# Fitting an antibody to a PadR family regulator

How can one antibody cover glycines and alanines, which offer little to grip, while also accommodating protruding tyrosines and charges of both signs? This site on a PadR family transcriptional regulator from Actinomycetota poses that problem.

Target sequence: MGDGQVWPVEWVRAVLPLAVLRAIETGATYGYAIAARLEQSGLGTVKGGTLYPLLGRLQDAELLEAEWRAGEGGPGRKHYELTAAGRRMLRDHSERWERFTSLMQSHLLNTTKERDD

Starting antibody Fv: VH: EVQLQESGPSLVKPSQTLSLTCSVTGDSVSDDFWSWIRKFPGNKLEYMGYIDAEEYTYYHPSLKSRISITRDTSKNQYYLQLNSVTTEDTATYYCASTFQEVWGAGTTVTVSS VL: DIVLTQSPATLSVTPGDSVSLSCRASQSVGSFLHWYQQKSHESPRLLIKYASQSVSGIPSRFSGSGSGTDFTLSINSVETEDFGMYFCQQLQQMPLTFGGGTKLEIK

Structure prediction before any mutation:
């Protein structure tokens, strides 16, 4: 899981919205903290140039809400929380993701026996 | 490969402003969290702050009245400005990438009359 | 601020020994703890990220363990190039803080 573990960009992009919602749900409320949680979870380094537009889209979709908090001695920053819709989407899509990945694991790896039925 | 290099004066007089530049190659200053850290005589490390892709900053509370971190994306550089320095600001200053995975070589700054 | 206490302050060993360096946090940092090596006149080098995750280019003799408040950096079979300072850093909350360091020196 070191620095040399790089996932295809398309895989990270597909899961990133859910991963961001989970990071926020677990207490990472601002950009730096969210990015740290994502890297710790194994997604690699998620750049701010990717993260911030995504946060904006999630906010526009009303899955997040933001509160601007003033920074002492410098510009403030947005702090994010999940909305009720965001919590529902996270739960529902995590369950669907589990089913999707099981299906693809079977298809791609032949990890389940073929069915004769 | 990301590389960082600090530049600036090695000697600054008390009450003046310390200004340092970090030059970044192999990555874009506009895309990441870029940090300043300093190491005091006696091997104590202090995280000073960062600037991010939206130009939001974080500053260590003990420095927030004196510190400014800015960037210039056209030069791919970011900067430290520390006002009203005293001899207690004598340290080796490092710039570092996101989560301090890559560090610059460091530049030693002495504050002395 | 979260205080990180490293022990011992100095550890004298012979090449070939296996050693453990301790970092204790004043409150839980989960797994958000990095380990760095710094040799004289060099910048810090990241050895272990997030308590136990390996870093590309770092010899496998370095490993990390722990979570919450108690963390250990282990070096199996110390080599002469390993002597220097070792720091832990917590990334759980701002301000980010470092431990005071452990000096690993030749016996």
């Amino acid at each position: 899981m070191g620095d040399g573990q790089v996932w295809p960009v398309e895989w990270v992009r597909a899961v990133l919205p859910l991963a961001v919602l989970r990071a926020i749900e677990t207490g990472a409320t601002y950009g730096y903290a969210i990015a740290a949680r994502l890297e710790q979870s194994g997604l690699g380094t998620v750049k701010g140039g990717t993260l911030y537009p995504l946060l904006g889209r999630l906010q526009d979709a009303e899955l997040l809400e933001a509160e601007w908090r003033a920074g002492e001695g410098g510009p403030g920053r947005k702090h994010y929380e999940l909305t009720a819709a965001g919590r529902r989407m996270l739960r529902d899509h995590s369950e669907r993701w589990e089913r999707f990945t099981s299906l693809m694991q079977s298809h791609l790896l032949n990890t389940t026996k073929e069915r004769d039925d | 490969e990301v590389q960082l290099q600090e530049s600036g004066p090695s000697l600054v007089k008390p009450s003046q402003t310390l200004s340092l530049t970090c030059s970044v190659t192999g990555d874009s200053v506009s895309d990441d969290f870029w940090s300043w850290i300093r190491k005091f005589p006696g091997n104590k490390l202090e995280y000073m702050g960062y600037i991010d892709a939206e130009e939001y900053t974080y500053y260590h509370p003990s420095l927030k009245s004196r510190i400014s971190i800015t960037r210039d994306t056209s030069k791919n550089q970011y900067y430290l400005q520390l006002n009203s320095v005293t001899t207690e600001d004598t340290a080796t200053y490092y710039c570092a990438s996101t989560f301090q995975e890559v560090w610059g070589a460091g530049t030693t700054v002495t504050v002395s009359s | 601020d979260i205080v990180l206490t490293q022990s011992p302050a100095t550890l004298s060993v012979t090449p070939g020994d296996s050693v453990s360096l301790s970092c204790r946090a004043s409150q839980s940092v989960g797994s958000f703890l990095h380990w760095y090596q710094q040799k004289s006149h060099e910048s810090p080098r990241l050895l272990i990220k997030y308590a136990s995750q390996s870093v590309s280019g770092i010899p496998s003799r370095f490993s990390g363990s722990g979570s919450g408040t108690d963390f250990t950096l282990s070096i199996n079979s110390v080599e002469t190039e390993d002597f220097g300072m070792y720091f832990c850093q917590q990334l759980q909350q701002m301000p980010l803080t470092f431990g005071g360091g452990t000096k690993l020196e030749i016996k």

Binder residues carry H: (heavy chain) or L: (light chain), and target residues have no prefix. Numbering is sequential along each chain. The structures and binding effects described here, however plausible, are computed and have not been measured. Each variant is built on, and compared with, the best design so far, called the parent sequence.

## The helical face from Tyr32 to Gln40

What does H:Asp31Glu/H:Phe33Trp/L:Gln53Met, in CDR-H1 and CDR-L2, do to the starting design?

Result: This variant is expected to be a stronger binder and becomes the parent sequence. H:Trp33 keeps the phenylalanine's contacts with Gly31, Tyr32 and Ala35 and extends to Gly48, Leu51 and Tyr52. H:Glu31 retains backbone hydrogen bonds to Gly48 and Gly49, while L:Met53 trades a hydrogen bond to the Gln40 backbone for packing. The broader ring plausibly helps, although its effect is not isolated.

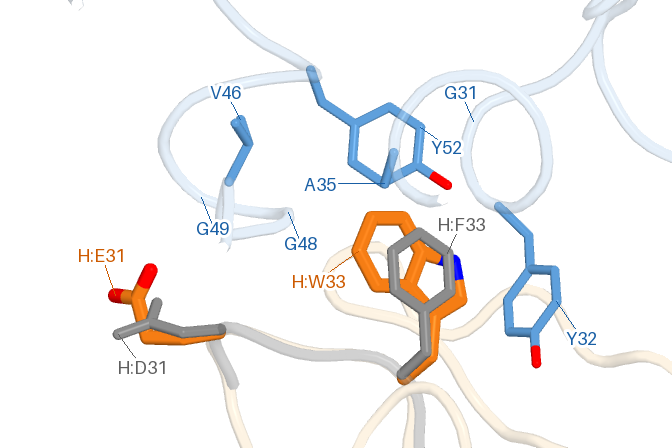
H:Phe33Trp and H:Asp31Glu near Tyr32, Gly48 and Tyr52, with old side chains gray, new ones orange and target residues blue. These views use one predicted model apiece and draw its polar contacts as dashes; only those that persist from model to model count as bonds in the text.

How does H:Phe99Leu/L:Ser54Tyr, in CDR-H3 and CDR-L2, compare?

Result: A weaker binder is expected. Leucine still meets Tyr32, Ala36 and Glu39 but loses Ala35. L:Tyr54 only grazes Asp3, whereas serine hydrogen-bonds to the Met1 backbone and rests against Gly2. Either loss could matter.

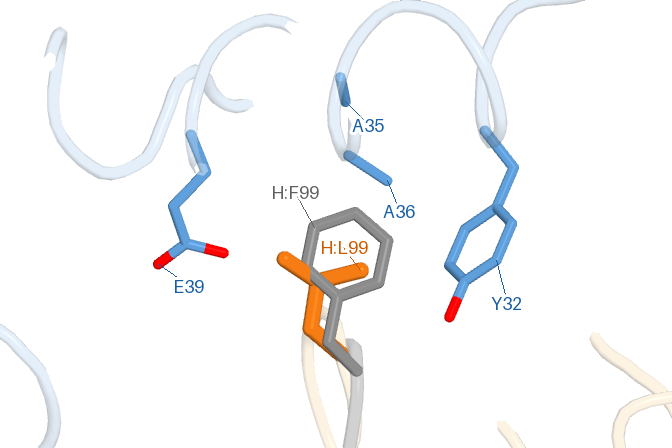
H:Phe99Leu beside Tyr32, Ala35, Ala36 and Glu39.

What follows from H:Asp52Asn/H:Phe99Trp/L:Tyr50Pro, spanning CDR-H2, CDR-H3 and CDR-L2?

Result: The variant is expected to be a much weaker binder. It cannot be placed reliably on the target, so its contacts are unknown. In the parent sequence, H:Asp52 hydrogen-bonds to Tyr52 and L:Tyr50 to Glu39. Proline cannot supply the latter bond and may distort its loop.

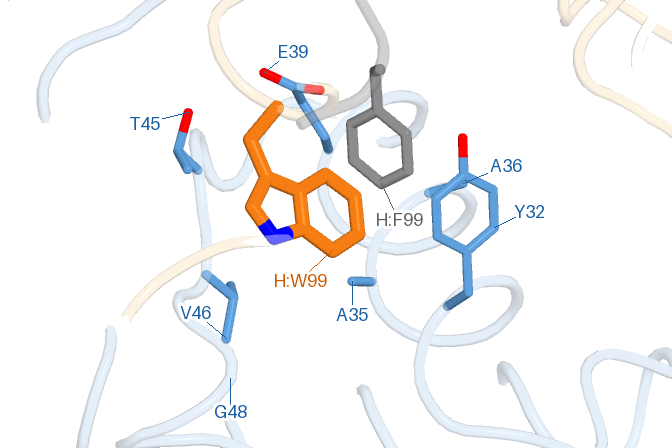
H:Phe99Trp, laid onto the parent sequence's pose, near Tyr32, Ala35 and Glu39.

What happens with L:Lys49Leu/L:Tyr50Arg/L:Met94Ile, which shifts a positive charge from the framework into CDR-L2 and alters CDR-L3?

Result: Much weaker binding is expected. L:Arg50 forms a salt bridge with Glu39, but the bridge from L:Lys49 disappears, as does the tyrosine's packing against Gln40. L:Ile94 adds contact with Tyr30. A relocated charge apparently cannot stand in for the original lysine and ring.

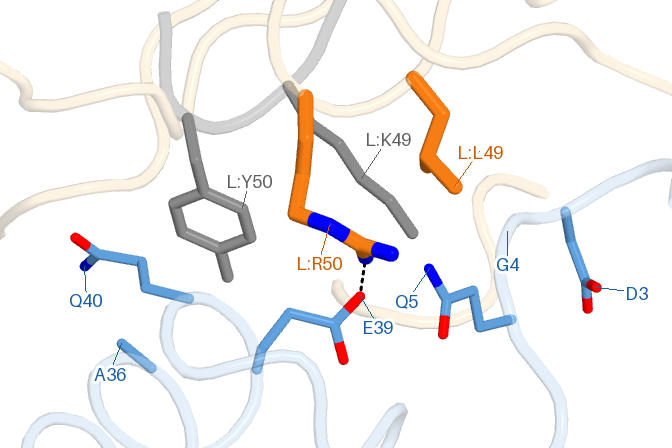
L:Tyr50Arg and L:Lys49Leu near Asp3, Glu39 and Gln40.

## The heavy-chain loops and their neighbors

How does H:Asp32Glu/H:Trp33Ser/H:Thr57Ser, in CDR-H1 and CDR-H2, fare?

Result: It is expected to be a weaker binder. H:Glu32 preserves the salt bridge to Lys47, and H:Ser57, like threonine, only skims the target. H:Ser33 keeps just Tyr32 from the tryptophan's broad footprint, making lost packing the likeliest cause.

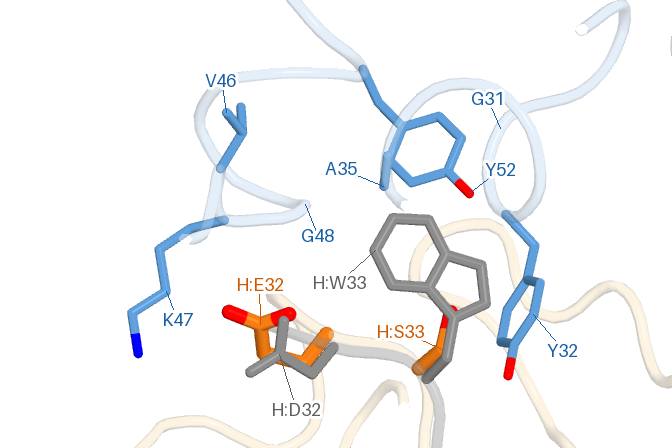
H:Trp33Ser and H:Asp32Glu with Tyr32, Lys47 and Tyr52.

What if aromatic residues in CDR-H2, CDR-H3 and CDR-L1 change together, as H:Tyr50Ile/H:Phe99Arg/L:Phe32Met?

Result: The expectation is a weaker binder. H:Ile50 still touches Tyr32, and H:Arg99 gains a salt bridge to Glu39, but L:Met32 keeps Ala36 while losing Arg37 and Gln40. The new ion pair may not repay the lost packing and the cost of stripping water from arginine.

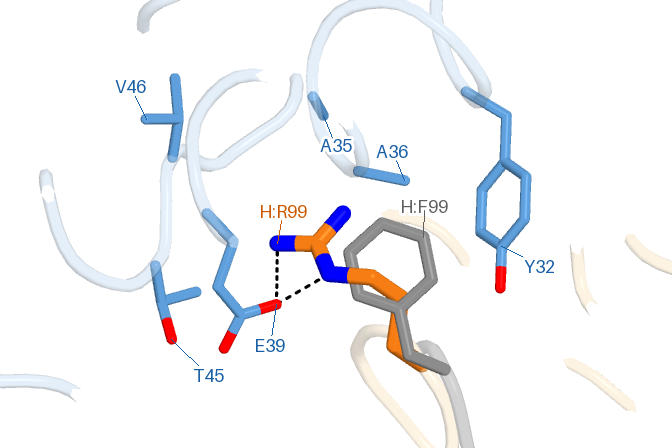
H:Phe99Arg among Tyr32, Ala35, Ala36 and Glu39.

In CDR-H3, H:Glu101 lies near the like-charged Glu39. What does H:Glu101Trp do?

Result: This substitution is expected to give a weaker binder. Tryptophan removes the charge clash and hydrogen-bonds to Glu39, so the local contacts do not explain the outcome. Elsewhere, the salt bridge from H:Asp32 to Lys47 is lost, perhaps because the bulky ring shifts the fit.

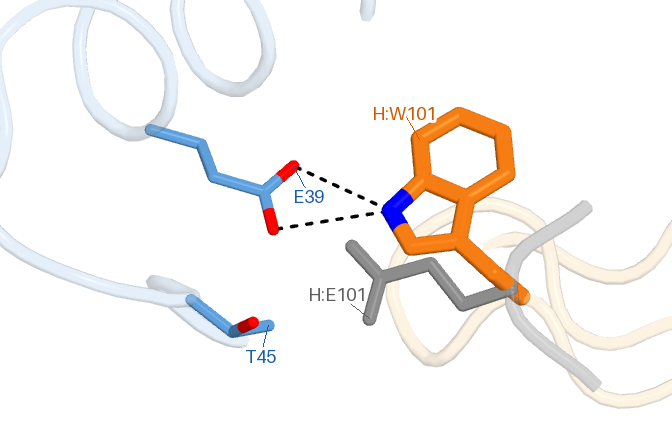
H:Glu101Trp beside Glu39 and Thr45.

## The light chain along Ala36 to Gln40

What is the effect of L:Gly30Glu/L:Leu91Ile, in CDR-L1 and CDR-L3?

Result: A stronger binder is expected, and both substitutions enter the parent sequence. Glycine has no steady partner, whereas L:Glu30 reaches Arg37 to form a salt bridge. L:Ile91 merely exchanges a glancing contact with Tyr32 for one with Ala36, so the charge pair is the more probable contributor.

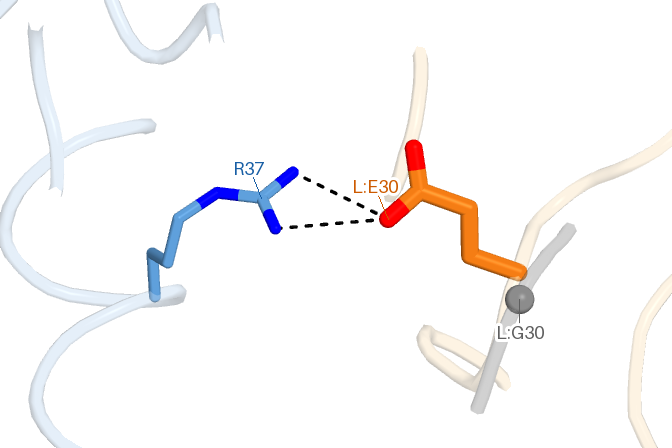
L:Gly30Glu next to Arg37.

What does L:Tyr50Val do on its own?

Result: It is expected to make a much weaker binder. Tyrosine lies against Glu39 and Gln40 and hydrogen-bonds to Glu39 and the Ala36 backbone. No dependable arrangement emerges for the variant, but valine, short and nonpolar, presumably cannot reproduce those interactions.

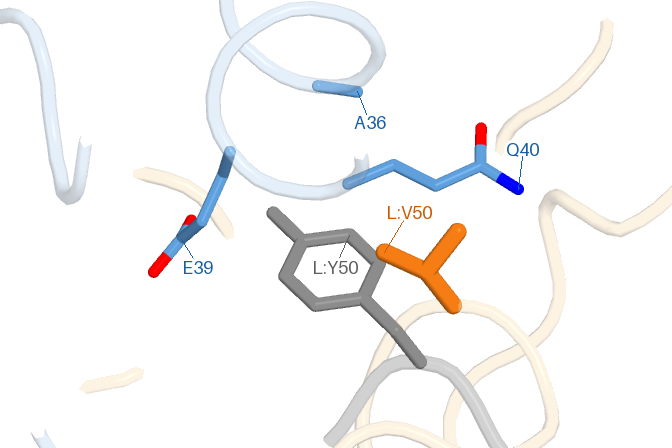
L:Tyr50Val with Ala36, Glu39 and Gln40.

How does the interface respond to H:Gln100Lys/L:Phe32Trp, in CDR-H3 and CDR-L1?

Result: Binding is expected to be far weaker. L:Trp32 contacts the same residues as phenylalanine. H:Gln100 brushes Tyr32, whereas H:Lys100 brushes Lys47, which loses its salt bridges to H:Asp27 and H:Asp32. The added positive charge may upset that network, though the larger ring could also contribute.

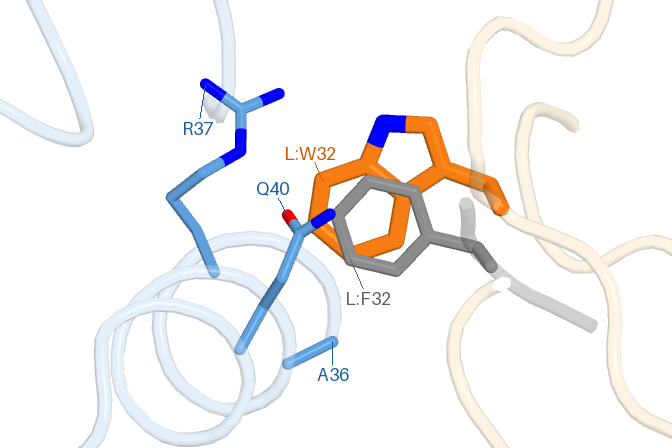
L:Phe32Trp against Ala36, Arg37 and Gln40.

What comes of L:Phe32Ile/L:Ser54Met?

Result: This pair is also expected to yield a much weaker binder. Isoleucine keeps Gln40 but loses Ala36 and Arg37, and the neighboring L:Ser31 loses its hydrogen bond to Gln40. L:Met54 gives up a faint contact with Gly4. A branched side chain probably covers this helix less well than a flat ring.

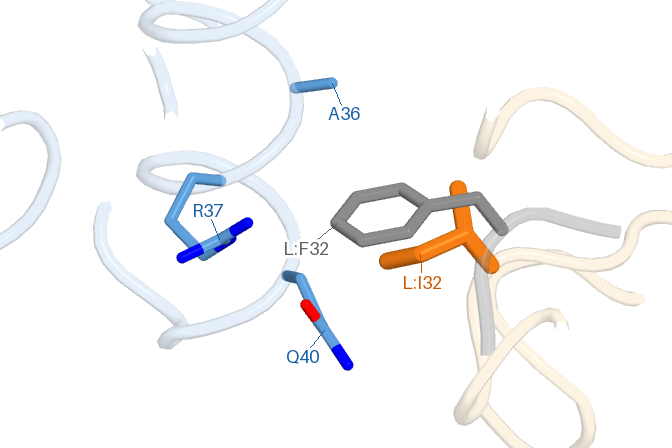
L:Phe32Ile against Ala36, Arg37 and Gln40.

## Between Tyr32 and Arg77

Where does H:Tyr50Gln/H:Glu101Leu leave the design?

Result: A much weaker binder is expected. H:Gln50 stays against Tyr32 without the tyrosine's hydrogen bond to Arg77, H:Leu101 finds no lasting partner, and H:Trp33 loses a hydrogen bond to Tyr52. Removing H:Glu101 again accompanies a setback, suggesting a role that its target contacts do not reveal.

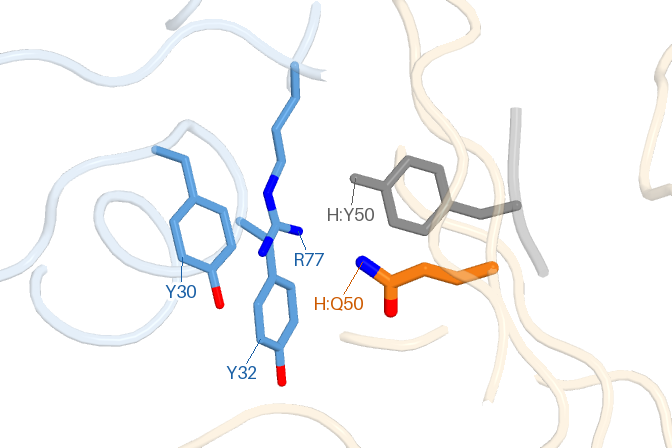
H:Tyr50Gln near Tyr30, Tyr32 and Arg77.

And what of H:Tyr50His/H:Thr98Lys, which places a lysine in CDR-H3?

Result: The variant is expected to bind about as well as the parent sequence, which is retained. Histidine likewise keeps Tyr32 and loses the Arg77 bond. H:Lys98 grazes Thr45, Val46 and Lys47, where threonine has no steady contact. The Arg77 bond may be dispensable, or offset by gains such as a hydrogen bond from H:Asp32 to the Gly48 backbone.

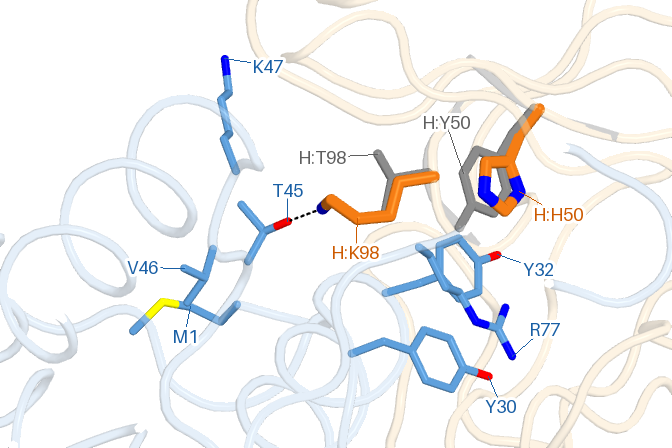
H:Tyr50His and H:Thr98Lys with Tyr32, Lys47 and Arg77.

## The CDR-L1 edge

What does removing a hydroxyl through L:Ser31Ala do?

Result: Expected binding is essentially unchanged, and the parent sequence stays. Packing against Gln40 replaces the hydrogen bond to it. That bond may be worth little because water competes for both partners.

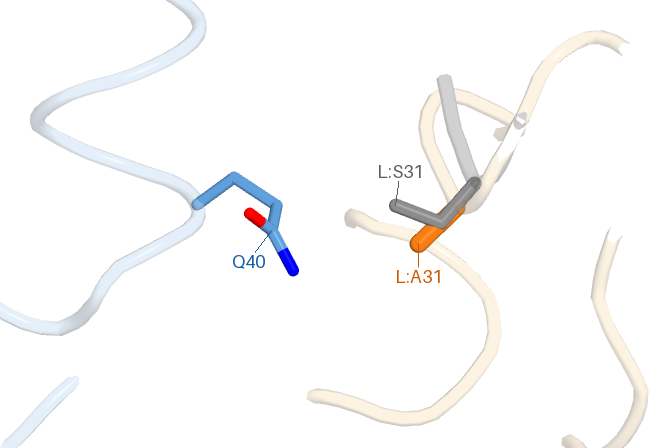
L:Ser31Ala beside Gln40.

How does L:Glu30Lys/L:Phe32Tyr/L:Met53Leu compare?

Result: It is expected to be a weaker binder. Reversing the charge removes the Arg37 salt bridge, L:Tyr32 also loses contact with Arg37, and L:Leu53 scarcely reaches Gln40. This fits a useful role for Arg37, without singling out one substitution.

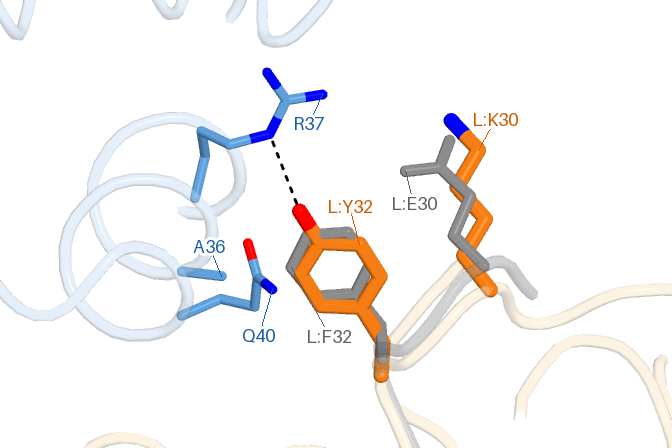
L:Phe32Tyr and L:Glu30Lys near Ala36, Arg37 and Gln40.

## The target's strands and adjoining helices

What happens with H:Tyr56Gln, in CDR-H2?

Result: This variant is expected to be a stronger binder and becomes the parent sequence. The tyrosine, despite touching Tyr52 and Trp68 in the starting design, has no steady contact by this stage. Glutamine settles against Trp68 and Arg77 and hydrogen-bonds to the Lys78 backbone. Its flexible amide seems well suited to a strand's available backbone groups.

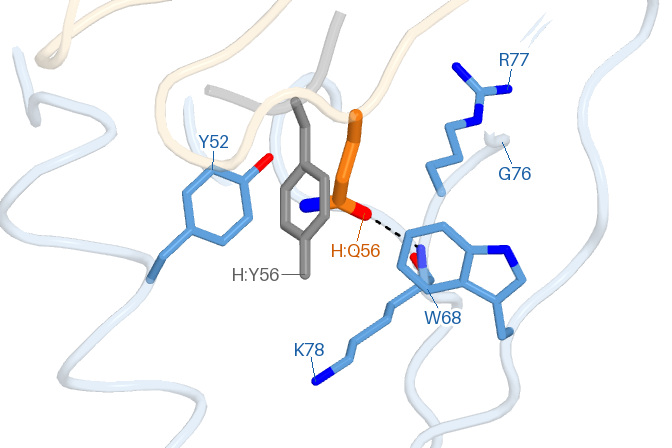
H:Tyr56Gln with Trp68, Arg77 and Lys78.

What does H:Asp27Tyr/H:Phe99Ile/L:Phe32Asp, across CDR-H1, CDR-H3 and CDR-L1, produce?

Result: The expectation is a far weaker binder. The modelled complex is too uncertain to assign contacts. The substitutions remove an acid paired with Lys47 and the rings flanking Ala36, and any of these losses could be responsible.

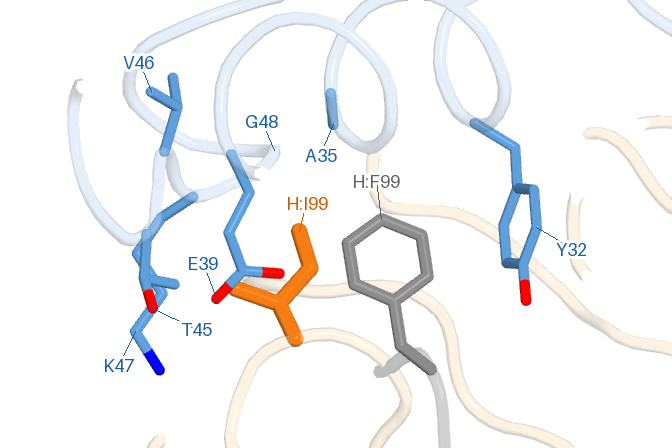
H:Phe99Ile near Tyr32, Ala35 and Glu39.

## The whole interface

The best design carries H:Asp31Glu/H:Phe33Trp/H:Tyr56Gln/L:Gly30Glu/L:Gln53Met/L:Leu91Ile. It is expected to be a much stronger binder than the starting design, and its interface is predicted with confidence.

Final sequence: VH: EVQLQESGPSLVKPSQTLSLTCSVTGDSVSEDWWSWIRKFPGNKLEYMGYIDAEEQTYYHPSLKSRISITRDTSKNQYYLQLNSVTTEDTATYYCASTFQEVWGAGTTVTVSS VL: DIVLTQSPATLSVTPGDSVSLSCRASQSVESFLHWYQQKSHESPRLLIKYASMSVSGIPSRFSGSGSGTDFTLSINSVETEDFGMYFCQQIQQMPLTFGGGTKLEIK

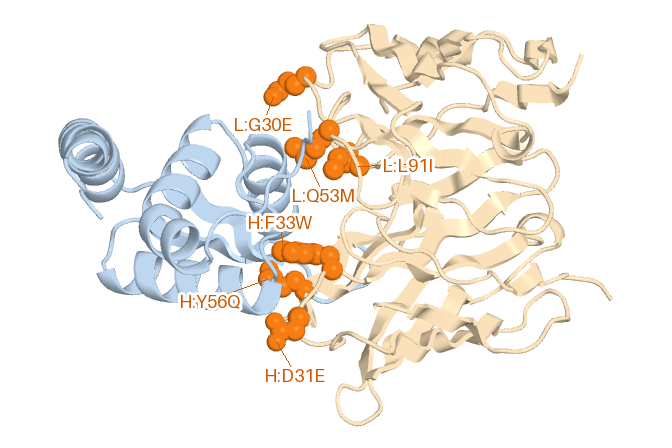
The final complex, with the target pale blue, the binder pale orange and side chains that differ from the start as orange spheres.

The predictions favor aromatic coverage of the target's helices: H:Trp33 from Tyr32 to Tyr52, H:Phe99 and L:Phe32 around Ala36, and L:Tyr50 at Glu39 and Gln40. Of these, only L:Tyr50 is tested alone. Around the rings, they favor matched polar groups: H:Asp27 and H:Asp32 for Lys47, L:Glu30 for Arg37, L:Lys49 for Glu39, and the H:Gln56 amide for the Lys78 backbone. L:Ser31 tolerates alanine.

They disfavor trading those rings for small or aliphatic side chains, and they caution against replacing H:Glu101 with a hydrophobic residue merely because its charge looks misplaced.